# Nanobody design against a Burkholderiales restriction endonuclease

Target, a restriction endonuclease from Burkholderiales: MRRIPREWLQYQYLDPEKILLGLREIARTFPLHELHYHSRTLRTRNLRKYGEGRQAALFCFGMSQALGTKVSFAQVERQDYDLVATYELDGDVNFVPVQLKEWAPDFLPSPEPLQVALDKLAKYADSNDLVVAFHLNRETKVTLSELSLPRSIGGLWFYGCTEPSQNHWTLIGDLLKEAVAYEFVHPEV

Starting nanobody, numbered sequentially: QVQLQESGGGLVQAGGSLRLSCAASGRTDSIKKMGWFRQAPGKEREFVAAILFVFGIINYADSVKGRFTISRDNAKNTVYLQMNSLKPEDTAVYYCAANLSLGALTDFDYWGQGTQVTVSS

This is the structural model for those sequences.
């Protein structure tokens, strides 16, 4: 990390726990599969942003378990990353640009192979500070040592939940290093 | 409390195959990952393979990659190690391992008694 863009210091950073609790209250009155359908058909841009906000909050909440400290985030409208995450560790404030990706979303009948999705990350040339977070929606049967991983990004993480309740999540990474698997549970009131 | 019982070890000629089994009992609903380690005489126990019970994620030691396959059956309480193209260097006691939490792929709290694999030249 060479320097922090001034605009990152000025964003409003959100608490992922509060976001997840709020979104689950909204979902109680409007089922998420209907939101997913409308987002796929592009009828409502707000429903798509709602889904992106949930993915951001899930990843950052999960990362708080991996780092042992609260990880907050700001969503941004850029092509090269979707959010900036921030956390305090050992007295230092850290800022990390994150690109969110999704593999095998439920509405797709035949998802592309995971390795094909990973190969597309080659487009992020010279991005040593970028973290890519892949939401895995299905079982992959992946052998980690057989993956061909990008060399031009700063970190790669998988996260996901395959149970219908969407309560028990797994976070795995950093895949560019020696990966560790973490568990987290969706927050409750 | 988890108990692990290995089976399938034995004597085999170089180039041959063996299939090890590990049956888990006790608090099996709480198992998050299982794996295999081995220990040759006079050497430290070394990682061979692991499978996470979520997403079917697998990892192998470099020394066995392409020759060994870890798998899990429908009962979810048994894992296997299919060992092909065996070499004399694979001679060791093979231990099944399990854990009730994830974490590093090589960290395990529960261990079986081990089963001997001997590969003759």
């Amino acid at each position: 990390m060479r320097r922090i863009p001034r605009e990152w210091l000025q964003y409003q950073y959100l608490d992922p726990e509060k976001i997840l609790l709020g979104l689950r209250e909204i979902a109680r009155t409007f089922p998420l599969h209907e939101l997913h359908y409308h987002s796929r058909t592009l009828r409502t841009r707000n429903l798509r942003k709602y889904g992106e906000g949930r993915q951001a909050a899930l990843f950052c909440f999960g990362m708080s378990q991996a780092l042992g400290t609260k990880v907050s985030f700001a969503q941004v409208e850029r092509q090269d990353y979707d959010l900036v995450a921030t956390y305090e560790l050992d007295g230092d404030v850290n800022f990390v640009p994150v690109q969110l990706k999704e593999w095998a979303p439920d509405f797709l009948p035949s998802p592309e192979p995971l390795q094909v999705a990973l190969d597309k990350l080659a487009k992020y040339a010279d991005s040593n500070d970028l973290v890519v977070a892949f939401h895995l929606n299905r079982e992959t049967k992946v052998t980690l040592s057989e993956l061909s991983l990008p060399r031009s990004i700063g970190g790669l993480w998988f996260y996901g939940c395959t149970e219908p309740s969407q309560n028990h999540w797994t976070l795995i990474g950093d895949l560019l290093k020696e990966a560790v698997a973490y568990e987290f549970v969706h927050p409750e009131v | 409390q988890v108990q692990l019982q290995e089976s399938g070890g034995g004597l085999v000629q170089a180039g041959g195959s063996l299939r090890l089994s590990c049956a888990a009992s006790g608090r099996t609903d709480s198992i998050k990952k299982m794996g295999w380690f081995r220990q040759a005489p006079g050497k430290e126990r070394e990682f061979v393979a692991a499978i996470l019970f979520v997403f079917g994620i697998i990892n192998y030691a470099d020394s066995v990659k392409g020759r060994f396959t870890i798998s899990r059956d429908n009962a979810k309480n048994t894992v296997y190690l299919q060992m092909n193209s065996l070499k004399p260097e694979d001679t060791a006691v093979y231990y099944c391992a399990a854990n009730l939490s994830l974490g590093a792929l090589t960290d395990f709290d529960y261990w079986g008694q081990g089963t001997q694999v001997t590969v003759s030249s």

All structures and outcomes described here are computed predictions that have not been checked by experiment.

## CDR2 and CDR3 side chains

The first mutant carried G56E in the binder's CDR2, where glycine had only grazed target E139, K141 and V142. The model said the swap strengthened the interface, and this mutant became the template for further swaps.

E56 rested against target K141 and formed a backbone hydrogen bond with V142. Binder F55 and I58 gained contact with target E139 and K141, respectively, although F55 lost its backbone bonds to T140 and K141. A side chain at position 56 may have helped seat the loop along this stretch.

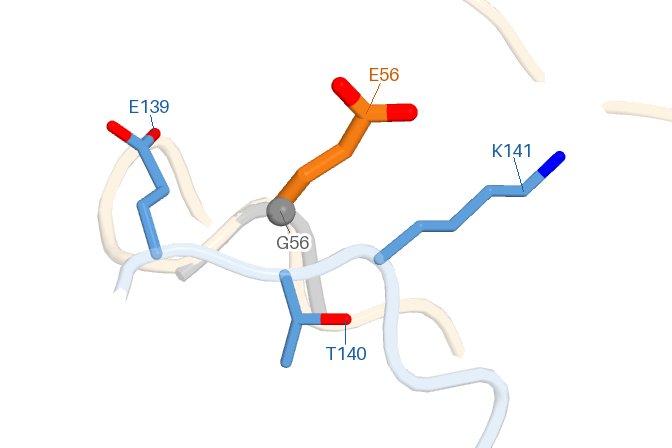
G56E near target E139, T140 and K141, with the old residue in gray, the new one in orange and target residues in blue. Throughout, dashed lines are the polar contacts of just the one model drawn; a bond that most other predictions lack is treated as absent in the text.

Next, I57L in CDR2 was paired with D107E in CDR3. I57 had lain against target L144 and I172, while D107 had no lasting target contact. In the prediction, the pair rendered the binder less sticky, and it was dropped.

L57 kept both partners and added target V142, while E107 still made no steady contact. These contacts did not explain the decline, and neither swap was tested alone.

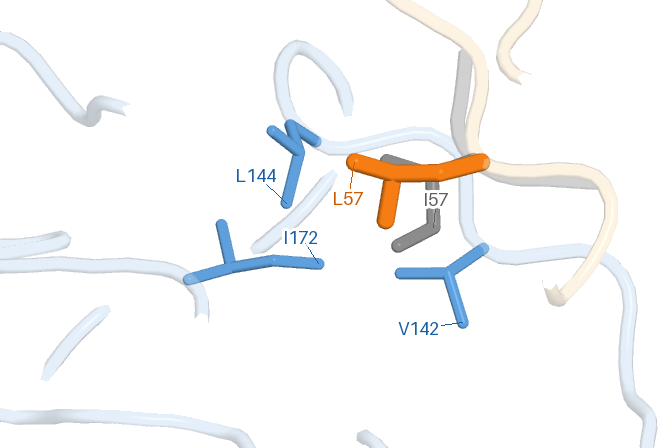
I57L beside target V142, L144 and I172.

L102F replaced a CDR3 leucine that had touched target A181 and E183. Benchmarked against the template, the mutant ranked lower for predicted binding, so leucine stayed.

F102 met the same residues, and binder I57 picked up target V142. The rigid ring found no new partner and may have fitted this surface less well than the smaller leucine.

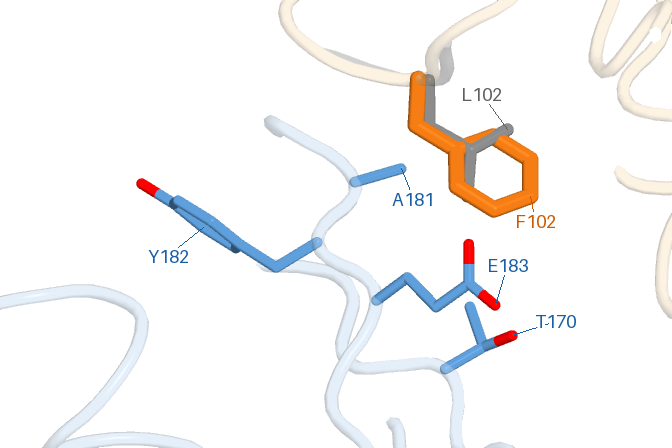
L102F with target T170, A181, Y182 and E183.

## CDR2 along target residues 136–145

F55Y added a hydroxyl to a binder ring that had sat against target R138, E139, G160, C161 and T162. Binding-wise, the mutant was predicted to be essentially unchanged, and it was not kept.

Y55 hydrogen-bonded to the backbone of target L136 and R138 and lay against L136, T140, G160 through T162, and T170. Those gains may have been offset by the cost of stripping water from the hydroxyl and by the lost packing against R138 and E139.

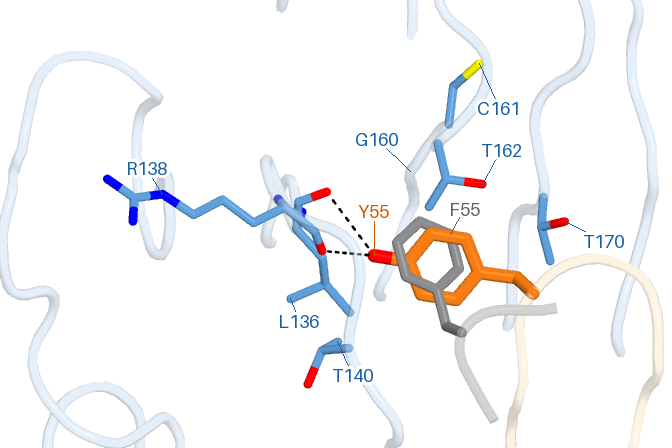
F55Y among target L136, R138, T140, G160, C161, T162 and T170.

I58Q and N59T were made together. Binder I58 had leaned on target K141 and T143 while its backbone paired with V142 and L144, and N59 had hydrogen-bonded to the backbone of target S145. With both swaps engineered in, the target was expected to find the binder a far looser partner. The template stood.

Q58 preserved the backbone pairing but traded its packing for a hydrogen bond to target T143, and T59 only brushed S145. Binder E56 also lost its hold on target K141 and V142. The pair probably unsettled the whole segment, though the share of each swap was unknown.

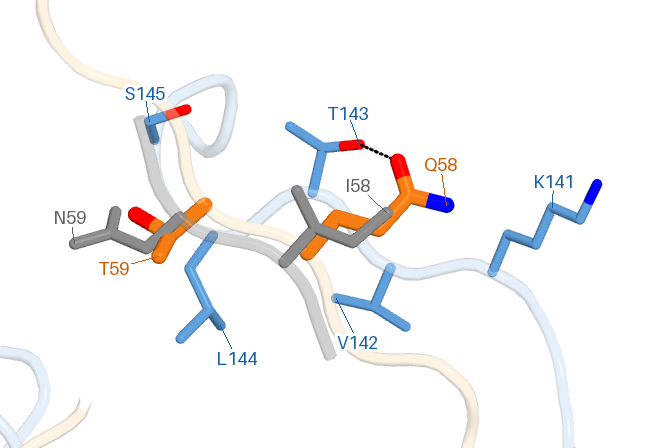
I58Q and N59T along target K141 through S145.

F55R put a flexible, positively charged side chain in place of the ring that had contacted target R138, E139 and G160 through T162. According to the model, the interface grew stronger, and this mutant became the template.

R55 hydrogen-bonded to the backbone of target R138 and T140 and lay against E139 and T170, while binder V54 gained contact with target T162. Tyrosine had also bonded to the target backbone, without benefit, so the advantage may have come from arginine's particular geometry or from its charge near acidic E139.

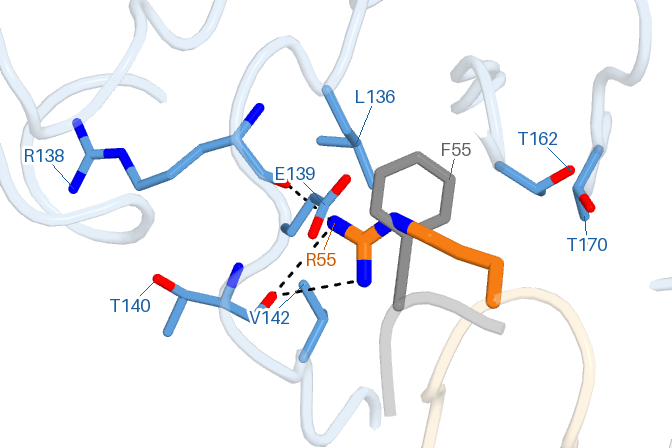
F55R with target L136, R138, E139, T140, T162 and T170.

E56T shortened and neutralized the binder residue that had rested on target K141 and paired with the backbone of V142. As modelled, it left the binder about as sticky as before, and glutamate was retained.

T56 kept both interactions. Binder R55 gained target T162 but lost its E139 contact and its bond to T140. The tie suggested that packing and backbone pairing mattered more at position 56 than negative charge.

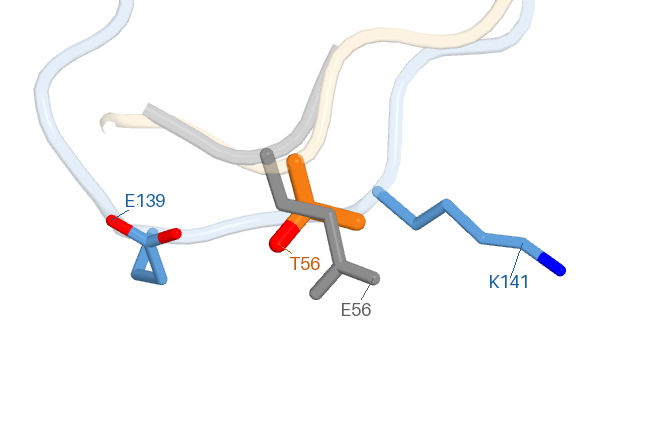
E56T next to target E139 and K141.

## The flanks of CDR2 and the CDR3 contact at target A181

V54A in CDR2 was combined with A104R in CDR3. V54 had touched target T162, and A104 had only skimmed target A179 and V180. Compared with the template, the mutant ranked higher for predicted binding, and both swaps were carried forward.

A54 still reached T162, while R104 made only glancing contact with target E178 through V180. Binder R55 gained target L136 and binder L102 gained target Y182, although I58 lost its contact with K141. A smaller residue at 54 may have let its neighbors settle, or arginine may have suited the nearby acidic E178. The two effects could not be separated.

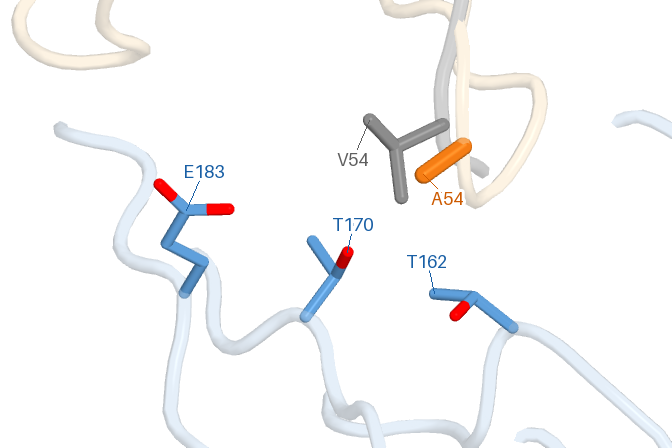
V54A with target T162, T170 and E183.

G103W replaced the CDR3 glycine whose backbone had hydrogen-bonded to that of target A181. In terms of binding, the mutant was predicted to be severely impaired, and it was discarded.

The tryptophan kept that bond and touched target Y182, but binder L102 lost Y182 and binder R55 lost target E139. The large ring may have crowded the loop, or the position may have needed a backbone shape that glycine adopts most easily.

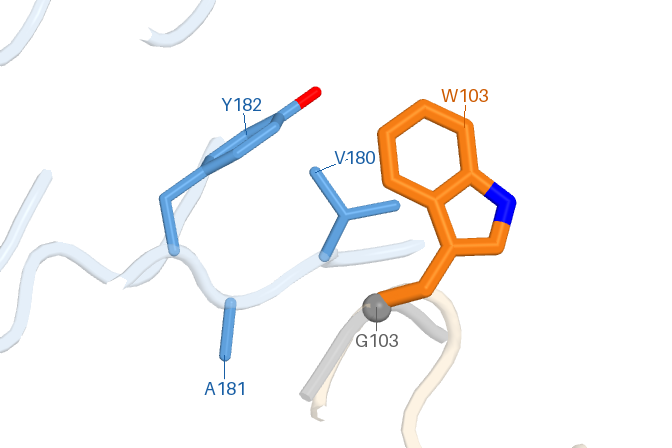
G103W beside target V180, A181 and Y182.

N59D placed a negative charge on the CDR2 residue that had bonded to the backbone of target S145. With this swap built in, the target was expected to find the binder much the same partner, so the template did not change.

D59 maintained a bond to S145 and added contact with target L144. Aspartate is close to asparagine in shape, which probably let it fill the same role.

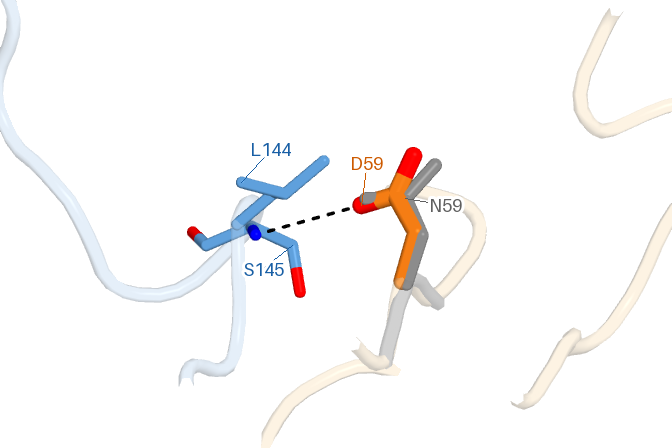
N59D near target L144 and S145.

G103I introduced a branched side chain where the binder's glycine had paired with the backbone of target A181. The model indicated a greatly weakened interface, and glycine stayed.

I103 retained the backbone bond and gained nothing, so the contacts alone did not explain the drop. Taken with the tryptophan result, it suggested that this position depended on glycine's small size or conformational freedom.

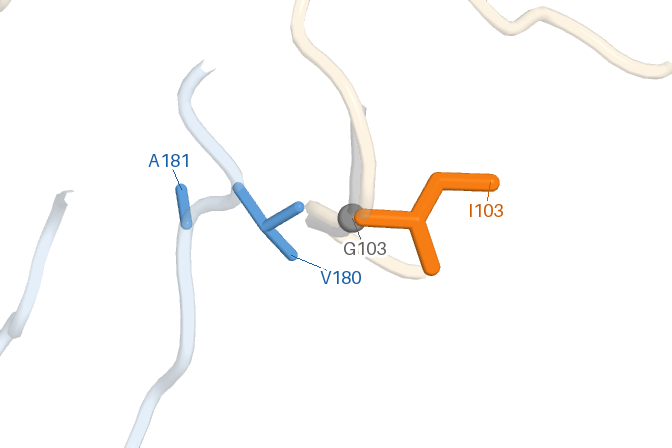
G103I beside target V180 and A181.

L102N made a polar residue of the binder leucine that had spanned target A181, Y182 and E183. In the calculation, it rendered the binder less sticky, and it was not adopted.

N102 stayed against A181 and hydrogen-bonded to E183, but no longer packed against Y182 or E183. The new bond apparently did not repay the lost nonpolar contact. Since phenylalanine had also fallen short, leucine's shape probably mattered along with its hydrophobicity.

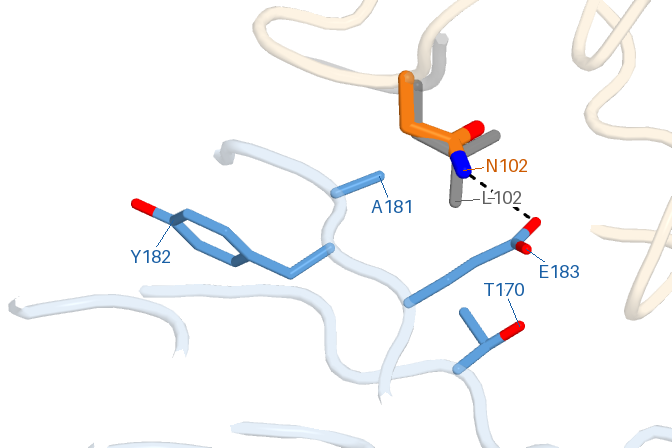
L102N with target T170, A181, Y182 and E183.

## Contacts around target E178–A181 and K141

R104Y exchanged the CDR3 arginine that had lightly brushed target E178, A179 and V180. Set against the template, the mutant ranked about equally for predicted binding, and arginine remained.

Y104 made fuller contact with E178 and V180, to no clear advantage. This position seemed tolerant, with tyrosine's packing perhaps standing in for anything the charge had offered.

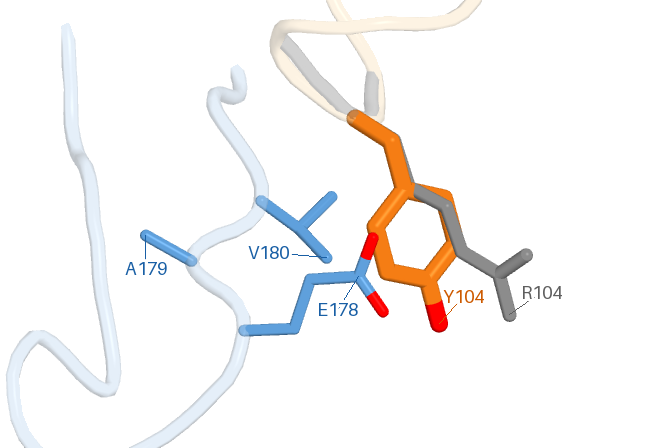
R104Y along target E178, A179 and V180.

L52I moved the branch point of a CDR2 side chain that had scarcely reached target A181. Predicted binding was about unchanged, and the template kept leucine.

I52 made only faint contact with target I172 and A181. Both isomers probably sat too far from the target for their difference in shape to count.

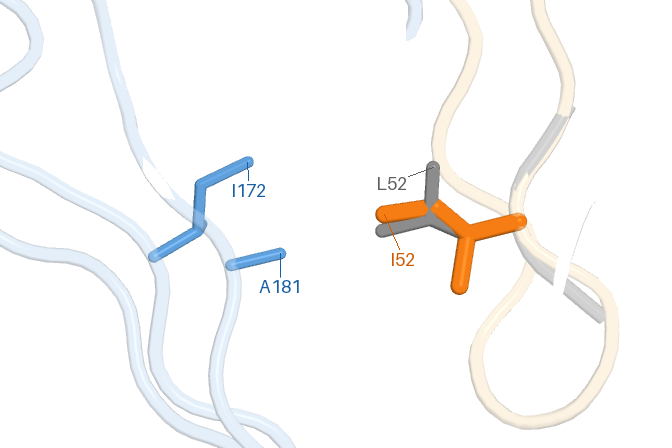
L52I near target I172 and A181.

E56P in CDR2 was paired with G103T in CDR3. E56 had lain against target K141 and bonded to the backbone of V142, and G103 had bonded to the backbone of target A181. Given both swaps, the target was expected to find the binder a looser partner, and neither was kept.

P56 and T103 preserved those contacts. However, binder R55 lost target E139 and its bond to T140, and binder I57 lost target I172, while R55 gained T162 and I58 regained K141. The decline was consistent with the other replacements of G103, but proline's stiffness could also have contributed.

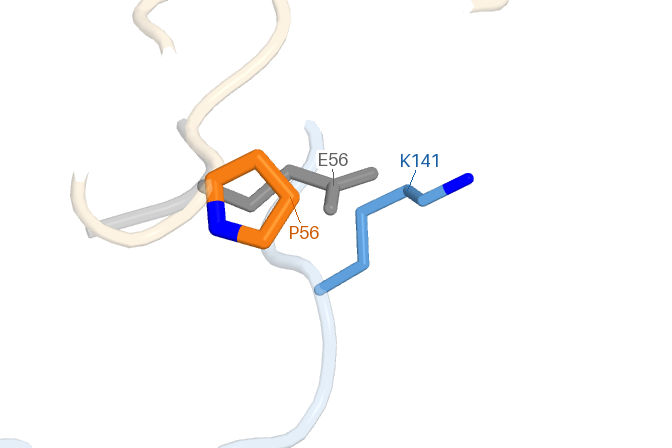
E56P against target K141.

## The whole interface

The best design carried V54A, F55R, G56E and A104R, and it ranked far above the starting nanobody for predicted binding.

Final sequence: QVQLQESGGGLVQAGGSLRLSCAASGRTDSIKKMGWFRQAPGKEREFVAAILFAREIINYADSVKGRFTISRDNAKNTVYLQMNSLKPEDTAVYYCAANLSLGRLTDFDYWGQGTQVTVSS

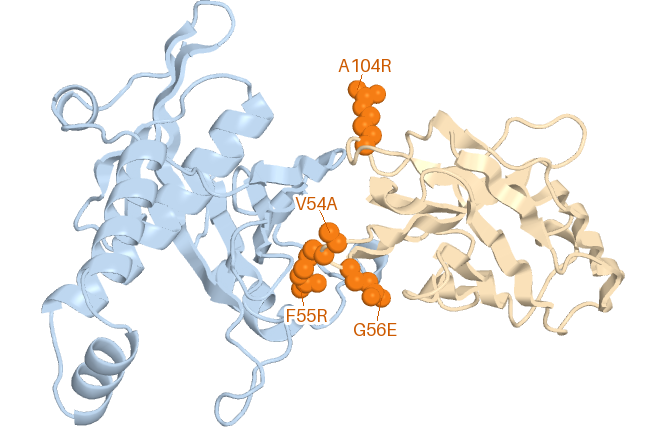
The final complex, with the target in pale blue, the binder in pale orange and the side chains that differ from the start as orange spheres.

The predictions favored a CDR2 whose backbone paired with target V142 and L144 through binder positions 56 and 58. Arginine did best at 55, where it bonded to the backbone of target R138 and T140. Glutamate or threonine served at 56, and asparagine or aspartate at 59. Isoleucines supplied nonpolar contact at 57, against target L144 and I172, and at 58, against T143.

In CDR3, the predictions favored leucine at 102 across target A181 through E183, and glycine at 103 paired with A181. Alanine at 54 and arginine at 104 helped as a pair, and tyrosine served about as well at 104. Several untested binder residues completed the modelled interface: K32 formed a salt bridge with target E183, Y60 and K65 bonded to target S145, and L105 touched target I172.

The changes to avoid, by these predictions, were above all bulky side chains at binder position 103 and the I58Q/N59T pair. Phenylalanine or asparagine at 102, I57L with D107E, and E56P with G103T were also disfavored.